# A minibinder against phosphoribosyl anthranilate isomerase

The target is N-(5'-phosphoribosyl)anthranilate isomerase from Flavobacteriales, an enzyme of tryptophan biosynthesis, and the starting design is an 84-residue, three-helix minibinder.

Target: MVIKVCGLNDINNINQLMNLNLDLMGLIFYNKSPRFFDLNFLPKSTKKYVGVFVNESIEVIKNKVRKYNLEYVQLHGDESKDFCEEISAFCKVIKAFRIDENFKMSETEIYSNHCKYYLFDTLTKSYGGSGEKFNWDVLLNYNHKKEFILSGGISLESTKEIVNIKKKLPKLIGIDINSKFEIIPGLKNTEKIKKFIKSIK

Starting design: DKKEELREALKEELKKLLEELKEAAEELYKLYKDGDGDDEEFDHLERKYYRLIRQFEYIFEMFKNIGGDDDEDAEEFEFYLYFI

Predicted starting complex, target first:
Amino acid sequence: MVIKVCGLNDINNINQLMNLNLDLMGLIFYNKSPRFFDLNFLPKSTKKYVGVFVNESIEVIKNKVRKYNLEYVQLHGDESKDFCEEISAFCKVIKAFRIDENFKMSETEIYSNHCKYYLFDTLTKSYGGSGEKFNWDVLLNYNHKKEFILSGGISLESTKEIVNIKKKLPKLIGIDINSKFEIIPGLKNTEKIKKFIKSIK
Amino acid sequence: DKKEELREALKEELKKLLEELKEAAEELYKLYKDGDGDDEEFDHLERKYYRLIRQFEYIFEMFKNIGGDDDEDAEEFEFYLYFI
């Protein structure tokens, strides 16, 4: 299973994470994010970098791909299939969908030929006074061909559910973690991430 | 009306908490970068930070339950907690 850690903005932190059994490292290039990546360079890496963008211009995206040698461009906004096709000419595309329990998986079909993976960013309900999570059962209706990464509110407490639902979701190829594994925005808790990796392997 | 007044009051409280969170995060980052800070000082500040996060989450839930159109402030609150 692919493990992606997103929202990195510290060289020391990135170097520490390179020693862990993870696959993808996410750099957020959206300046409204508190996890915005603004470093001038990256250390050489055996891990693959993913640039995360929200409704950004192709020229800016292309410059970031070249500058940071990004393996993937993750499009996390309202980008069209035509935009995904344009980006796919020079970089692998991950198209992200922000989903709730009412999301219709058919909406993804037009993107299928224009990206490498989907990413489903599940909207959390953890602050409704009960601490309830998004119900991943909506994903059991997914019957499309495109492989996907699961994201959104994933924590150490999610590990049992991930192991169980992975068996029921043949197209689930990866997990993306971010805010529940940080010390502060942009700085990851490497010990928490190490525990998570150990628990899902 | 009264729903709008409550929503605005919650928004102002969220703005205050967000400023406190950003200040605490900056202090935590300085201690992390220096590497020579007291581990006890870092732990204390980290606990303060997560107390503020829990308060922020609680008030944000109340804010969302009232409903209404999201604006740039509402987006910033959500981005801090959950969005990329």

Binder helices 1 and 2 gather around target I184, with Y29 and Y32 hydrogen-bonding to target D10. Helix 3 and the tail make backbone hydrogen bonds to target S33, R35 and S179, while binder I84 rests against target I28, V52 and H76.

All structures and outcomes here are computed, so they predict binding without measuring it. Each mutant carries replacements in the binder and is compared with the working design, the best so far, which changes only when a mutant outranks it.

## F42Y, Y50F, Y80S

Q: How do F42Y and Y50F in helix 2 fare with Y80S in helix 3?

A: The mutant ranks far lower. Position 42 leaves target I183, and F50 lacks the hydroxyl that bonded to the backbone of target E182 and I183. In a different pose, S80 hydrogen-bonds to target Y30, with no ring to cover P34 and P185.

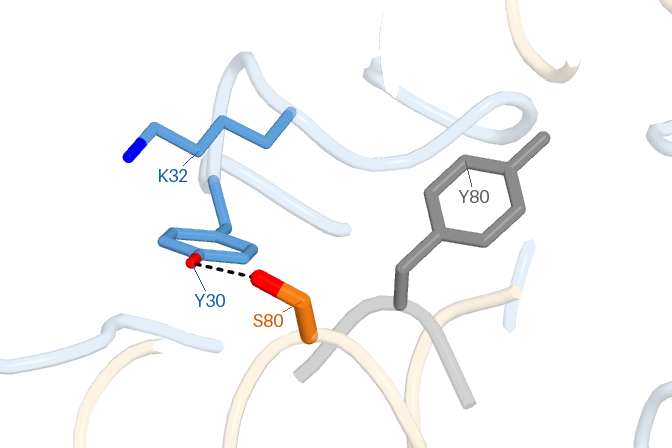
Y80S near target Y30 and K32, with the old side chain overlaid in gray, the new one in orange and the target in blue. In every panel, a dashed line is a polar contact in that particular model; the discussion ignores those that don't recur across predictions.

## E46V, E61L, Y80E

Q: What follows from E46V, E61L and Y80E?

A: They come out far behind in the prediction. V46 stays marginal and L61 reaches target Y127, but E80 abandons the target's prolines for Y30. The pose shifts, pulling binder A25 and Y49 off target I184.

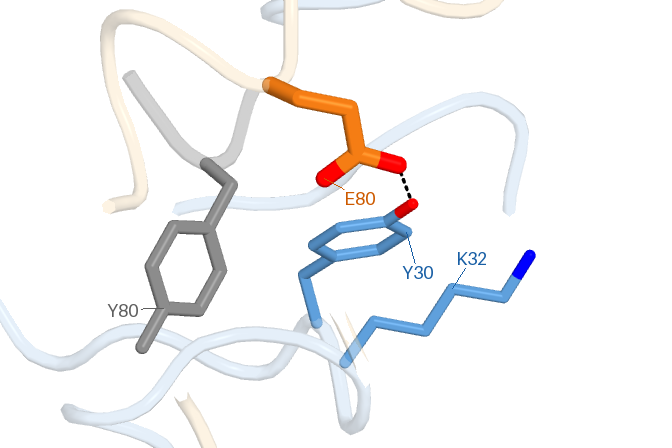
Y80E, overlaid on the new pose, near target Y30 and K32.

## Y32T, E46A

Q: What about two smaller side chains, Y32T and E46A?

A: The pair is predicted to be strongly deleterious. T32 loses the tyrosine's hydrogen bond to target D10 and only grazes L187, and the pose changes. Since E46 hardly met the target, the lost tyrosine is the likelier cause.

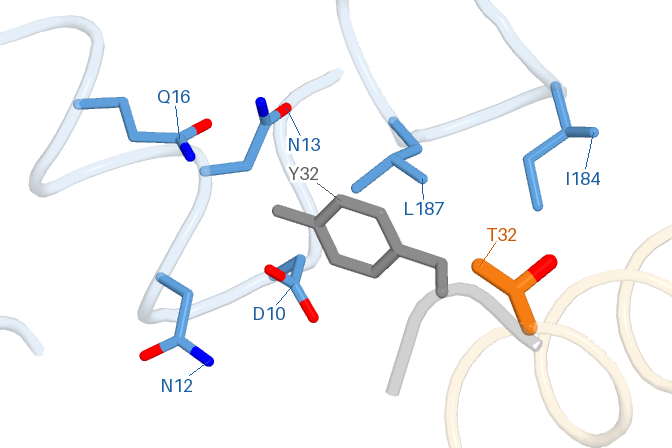
Y32T near target D10, N12 and L187.

## A25I, Y49L, E57L

Q: How do the hydrophobic replacements A25I, Y49L and E57L rank?

A: They rank far lower, and no reliable pose emerges. A25 and Y49 previously lay against target I184, and E57 paired with target K180. Crowding at position 25 is plausible, but there are no dependable new contacts to judge by.

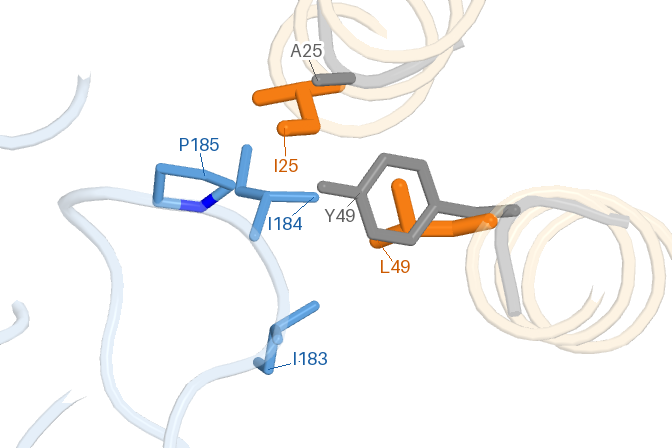
Y49L and A25I, laid onto the earlier pose, near target I183, I184 and P185.

## Y49Q, I84N

Q: What happens with the amides Y49Q and I84N?

A: The mutant comes out behind in the prediction. Q49 trades packing on target I184 for a backbone hydrogen bond to I183. As the pose shifts, N84 leaves the target's I28, V52 and H76 to bond with S151, D176 and N178. These polar contacts apparently do not repay the lost packing.

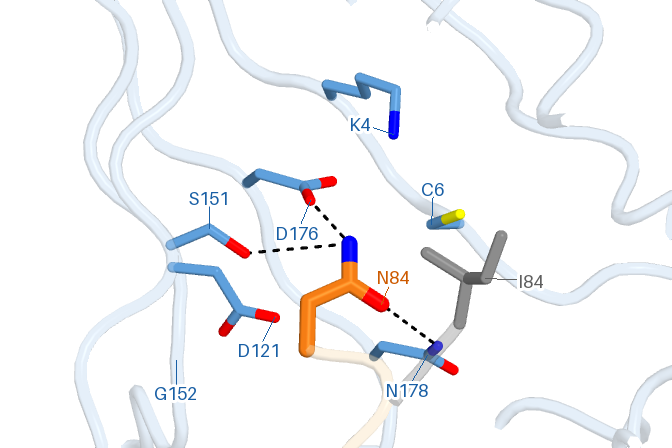
I84N, overlaid on the new pose, near target S151, D176 and N178.

## A25P, E61S, L81I

Q: Where do A25P, E61S and L81I leave the binder?

A: It ranks much lower, without a trustworthy pose. Proline may disrupt helix 1 where A25 met target I184. E61 only skimmed target G129, while L81 bonded through its backbone to target S179; their share of the loss is unknown.

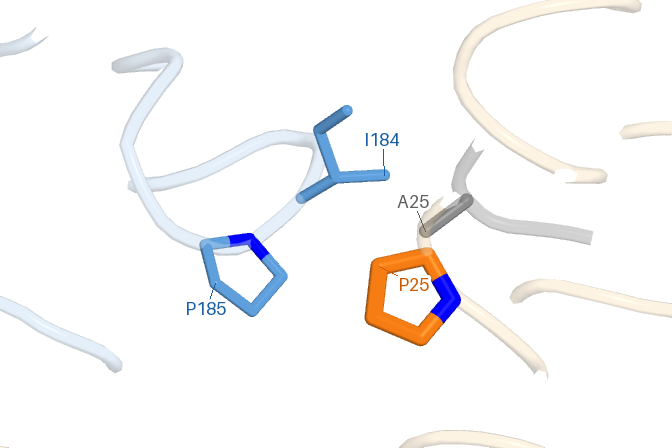
A25P near target I184 and P185.

## A25K, Y49F, F79S

Q: What is predicted for A25K, Y49F and F79S?

A: Together they are strongly deleterious in the prediction. K25 and F49 both move from target I184 to P185. S79 merely brushes target Y30 and K32, where phenylalanine packed, and positions 79 and 80 lose their backbone bonds to target R35.

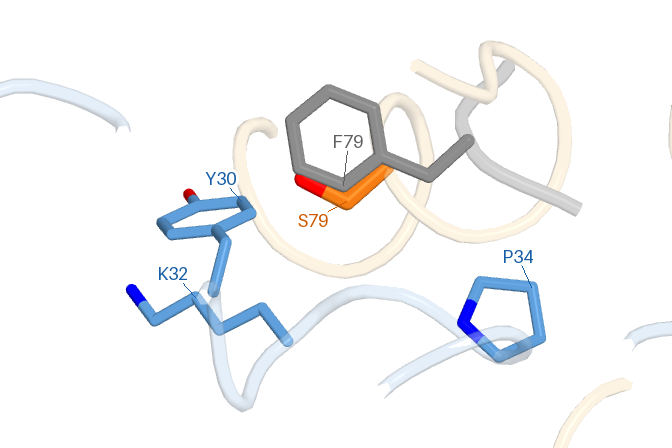
F79S near target Y30, K32 and P34.

## E61K, E78F

Q: What do E61K in helix 2 and E78F in helix 3 do?

A: The mutant ranks higher and becomes the working design. K61 lies against target Y127, where glutamate only skimmed G129, and the previously idle position 78 now grazes target L123. Binder Y82 also reaches L123, and binder E75 pairs with target K32. Broader coverage of the target's L123–Y127 loop may explain the gain, though neither replacement is tested alone.

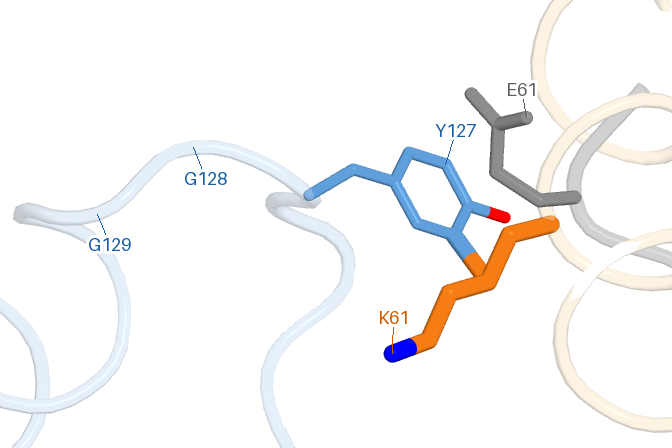
E61K near target Y127, G128 and G129.

## Y49R, F83W

Q: How do the larger side chains Y49R and F83W compare?

A: They fall far behind in the prediction. R49 stays on target I184 and adds a salt bridge to E182. W83 keeps target Y30 and H76 but loses V54 and the backbone bond to R35, perhaps because it is too bulky for the tail.

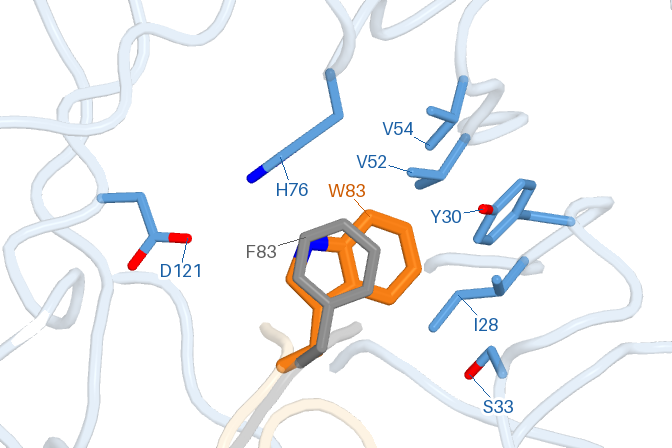
F83W near target Y30, V54 and H76.

## F42I, F83L, I84M

Q: And the hydrophobic exchanges F42I, F83L and I84M?

A: This mutant ranks far lower. I42 loses a faint contact, and L83 gives up the phenylalanine's packing. M84 spreads over target V52, V54 and H76, but the tail's backbone bonds to target S33 and R35 disappear, which may matter more.

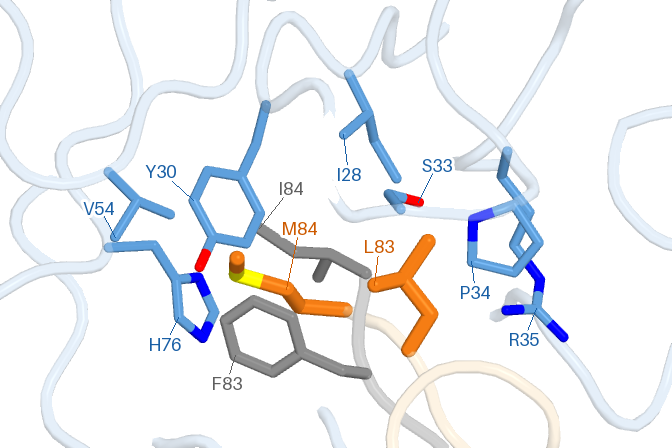
I84M and F83L near target S33, R35, V54 and H76.

## Y29R, F83A, I84P

Q: What comes of Y29R in helix 1 with F83A and I84P in the tail?

A: The combination is predicted to be deleterious. R29 forms a salt bridge with target D10 but loses the tyrosine's packing on L187. A83 moves to target N178 and P84 stays on H76, yet both backbone bonds from the tail are gone.

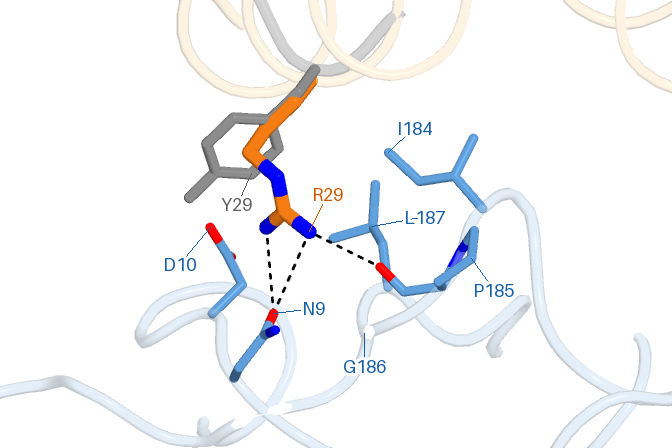
Y29R near target N9, D10, I184 and L187.

## Y29R, E75M, F78H

Q: How does Y29R fare alongside E75M and F78H?

A: The mutant comes out far behind in the prediction. In a shifted pose, R29 misses target D10. M75 gives up the salt bridge to target K32 for V54 and R98, and H78 turns from target L123 to R98 and D121. Binder A25 and Y49 also leave target I184.

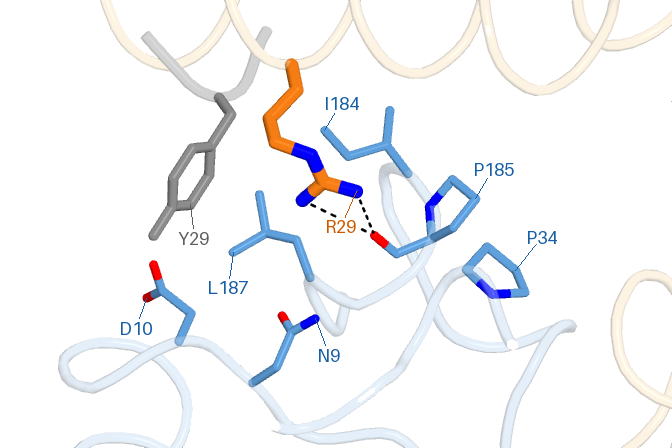
Y29R near target D10, I184 and P185.

## Y80W, L81R, I84T

Q: What do Y80W, L81R and I84T do at the C-terminal end?

A: They rank much lower. W80 preserves the tyrosine's contacts, so suspicion falls on the others. R81 brings positive charge close to target K180, and T84 loses the backbone bond to target S33, making only glancing contacts.

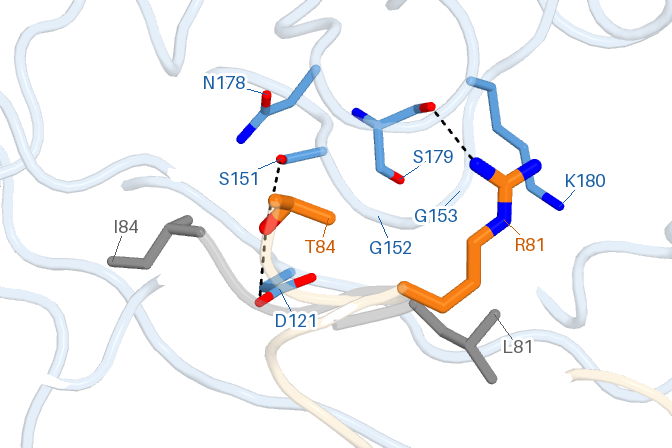
I84T and L81R near target N178, S179 and K180.

## Y29K, E57D, K61Y

Q: What is the effect of Y29K, E57D and K61Y?

A: It is predicted to be strongly deleterious. K29 keeps target I184 but loses D10 and L187, and the shorter D57 leaves target K180 for G128 and G129. The pose shifts. Y61 still meets target Y127, so that contact alone seems insufficient.

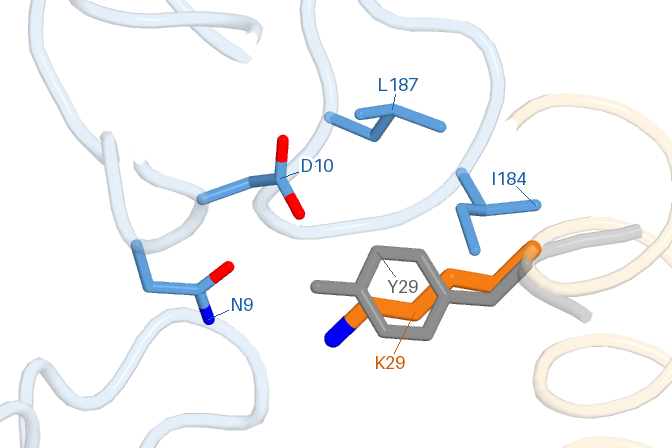
Y29K near target D10, I184 and L187.

## A9K, F79L, F83G

Q: How do A9K in helix 1, F79L in helix 3 and F83G in the tail rank?

A: They rank higher, and this mutant becomes the working design. Position 9 stays off the interface. L79 and G83 shed aromatic packing, but L79 still meets target K32, and both keep their backbone bonds to target R35. Binder Y50 regains its bonds to target E182 and I183, while binder E57 loses its salt bridge. The contacts do not clearly explain the gain; glycine's flexibility may help the tail settle.

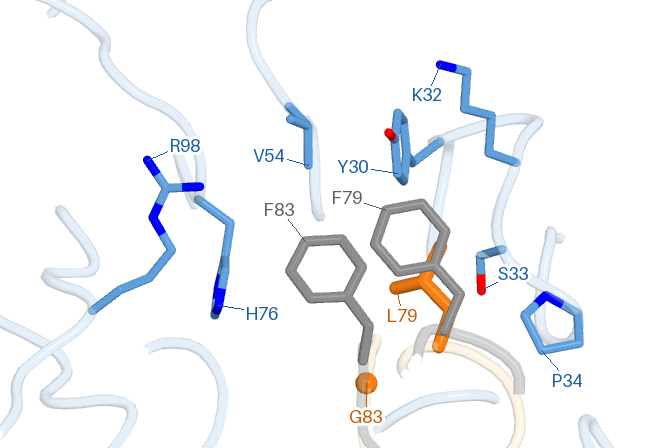
F79L and F83G near target Y30, K32, V54 and H76.

## K64A, F78N

Q: What happens with K64A and F78N?

A: The pair is predicted to be neutral, so the working design stays. A64 only grazes target G128, where lysine covered Y127 and G128. N78 keeps target Y127 but releases L123 and T124. Binder Y50 loses its contacts too, suggesting that all these are dispensable here.

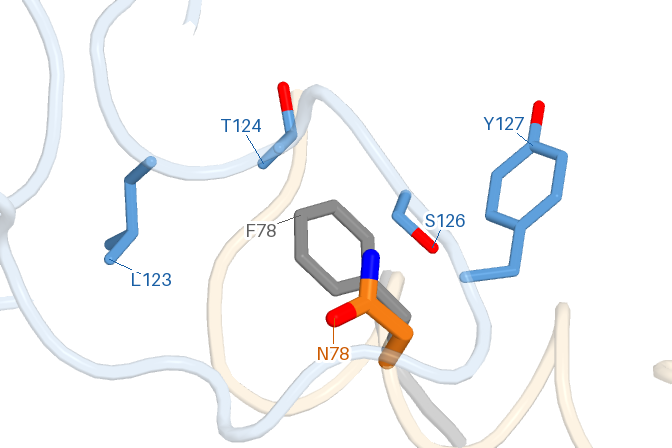
F78N near target L123, T124 and Y127.

## What the target wants

The best design carries A9K, E61K, E78F, F79L and F83G, and ranks far higher than the start, with a confidently predicted interface.

Final design: DKKEELREKLKEELKKLLEELKEAAEELYKLYKDGDGDDEEFDHLERKYYRLIRQFEYIFKMFKNIGGDDDEDAEEFFLYLYGI

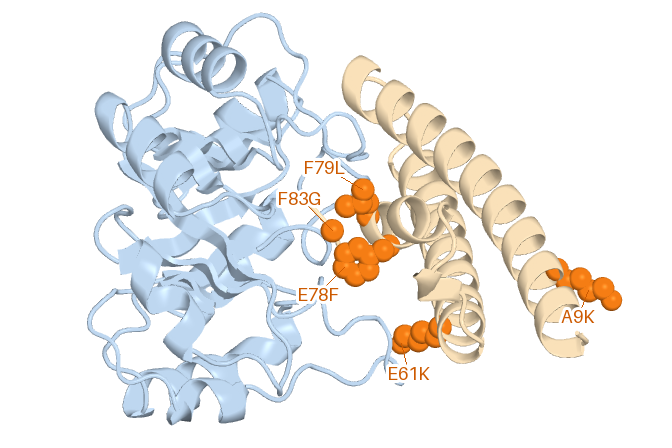
The final complex, with the target pale blue, the binder pale orange and the side chains that differ from the start as orange spheres.

Since replacements always come in groups, lessons about single positions are inferences. The predictions favor enclosing target I184 with a small residue at binder position 25, leucine at 28 and tyrosines at 29 and 49. Tyrosines at 29 and 32 suit target D10 and L187, offering a hydroxyl to one and a ring to the other.

They also favor keeping the binder's C-terminal backbone bonded to target S33, R35 and S179. That arrangement goes with a hydrophobic residue at 79, an aromatic at 80 over the target's prolines, glycine at 83 and isoleucine at 84. Lysine at 61 suits the target loop around Y127, while positions 64 and 78 appear more forgiving.

The predictions discourage enlarging A25, replacing the interface tyrosines with charged or small polar residues, placing positive charge beside target K180, and gaining side-chain contacts at the expense of the tail's backbone hydrogen bonds.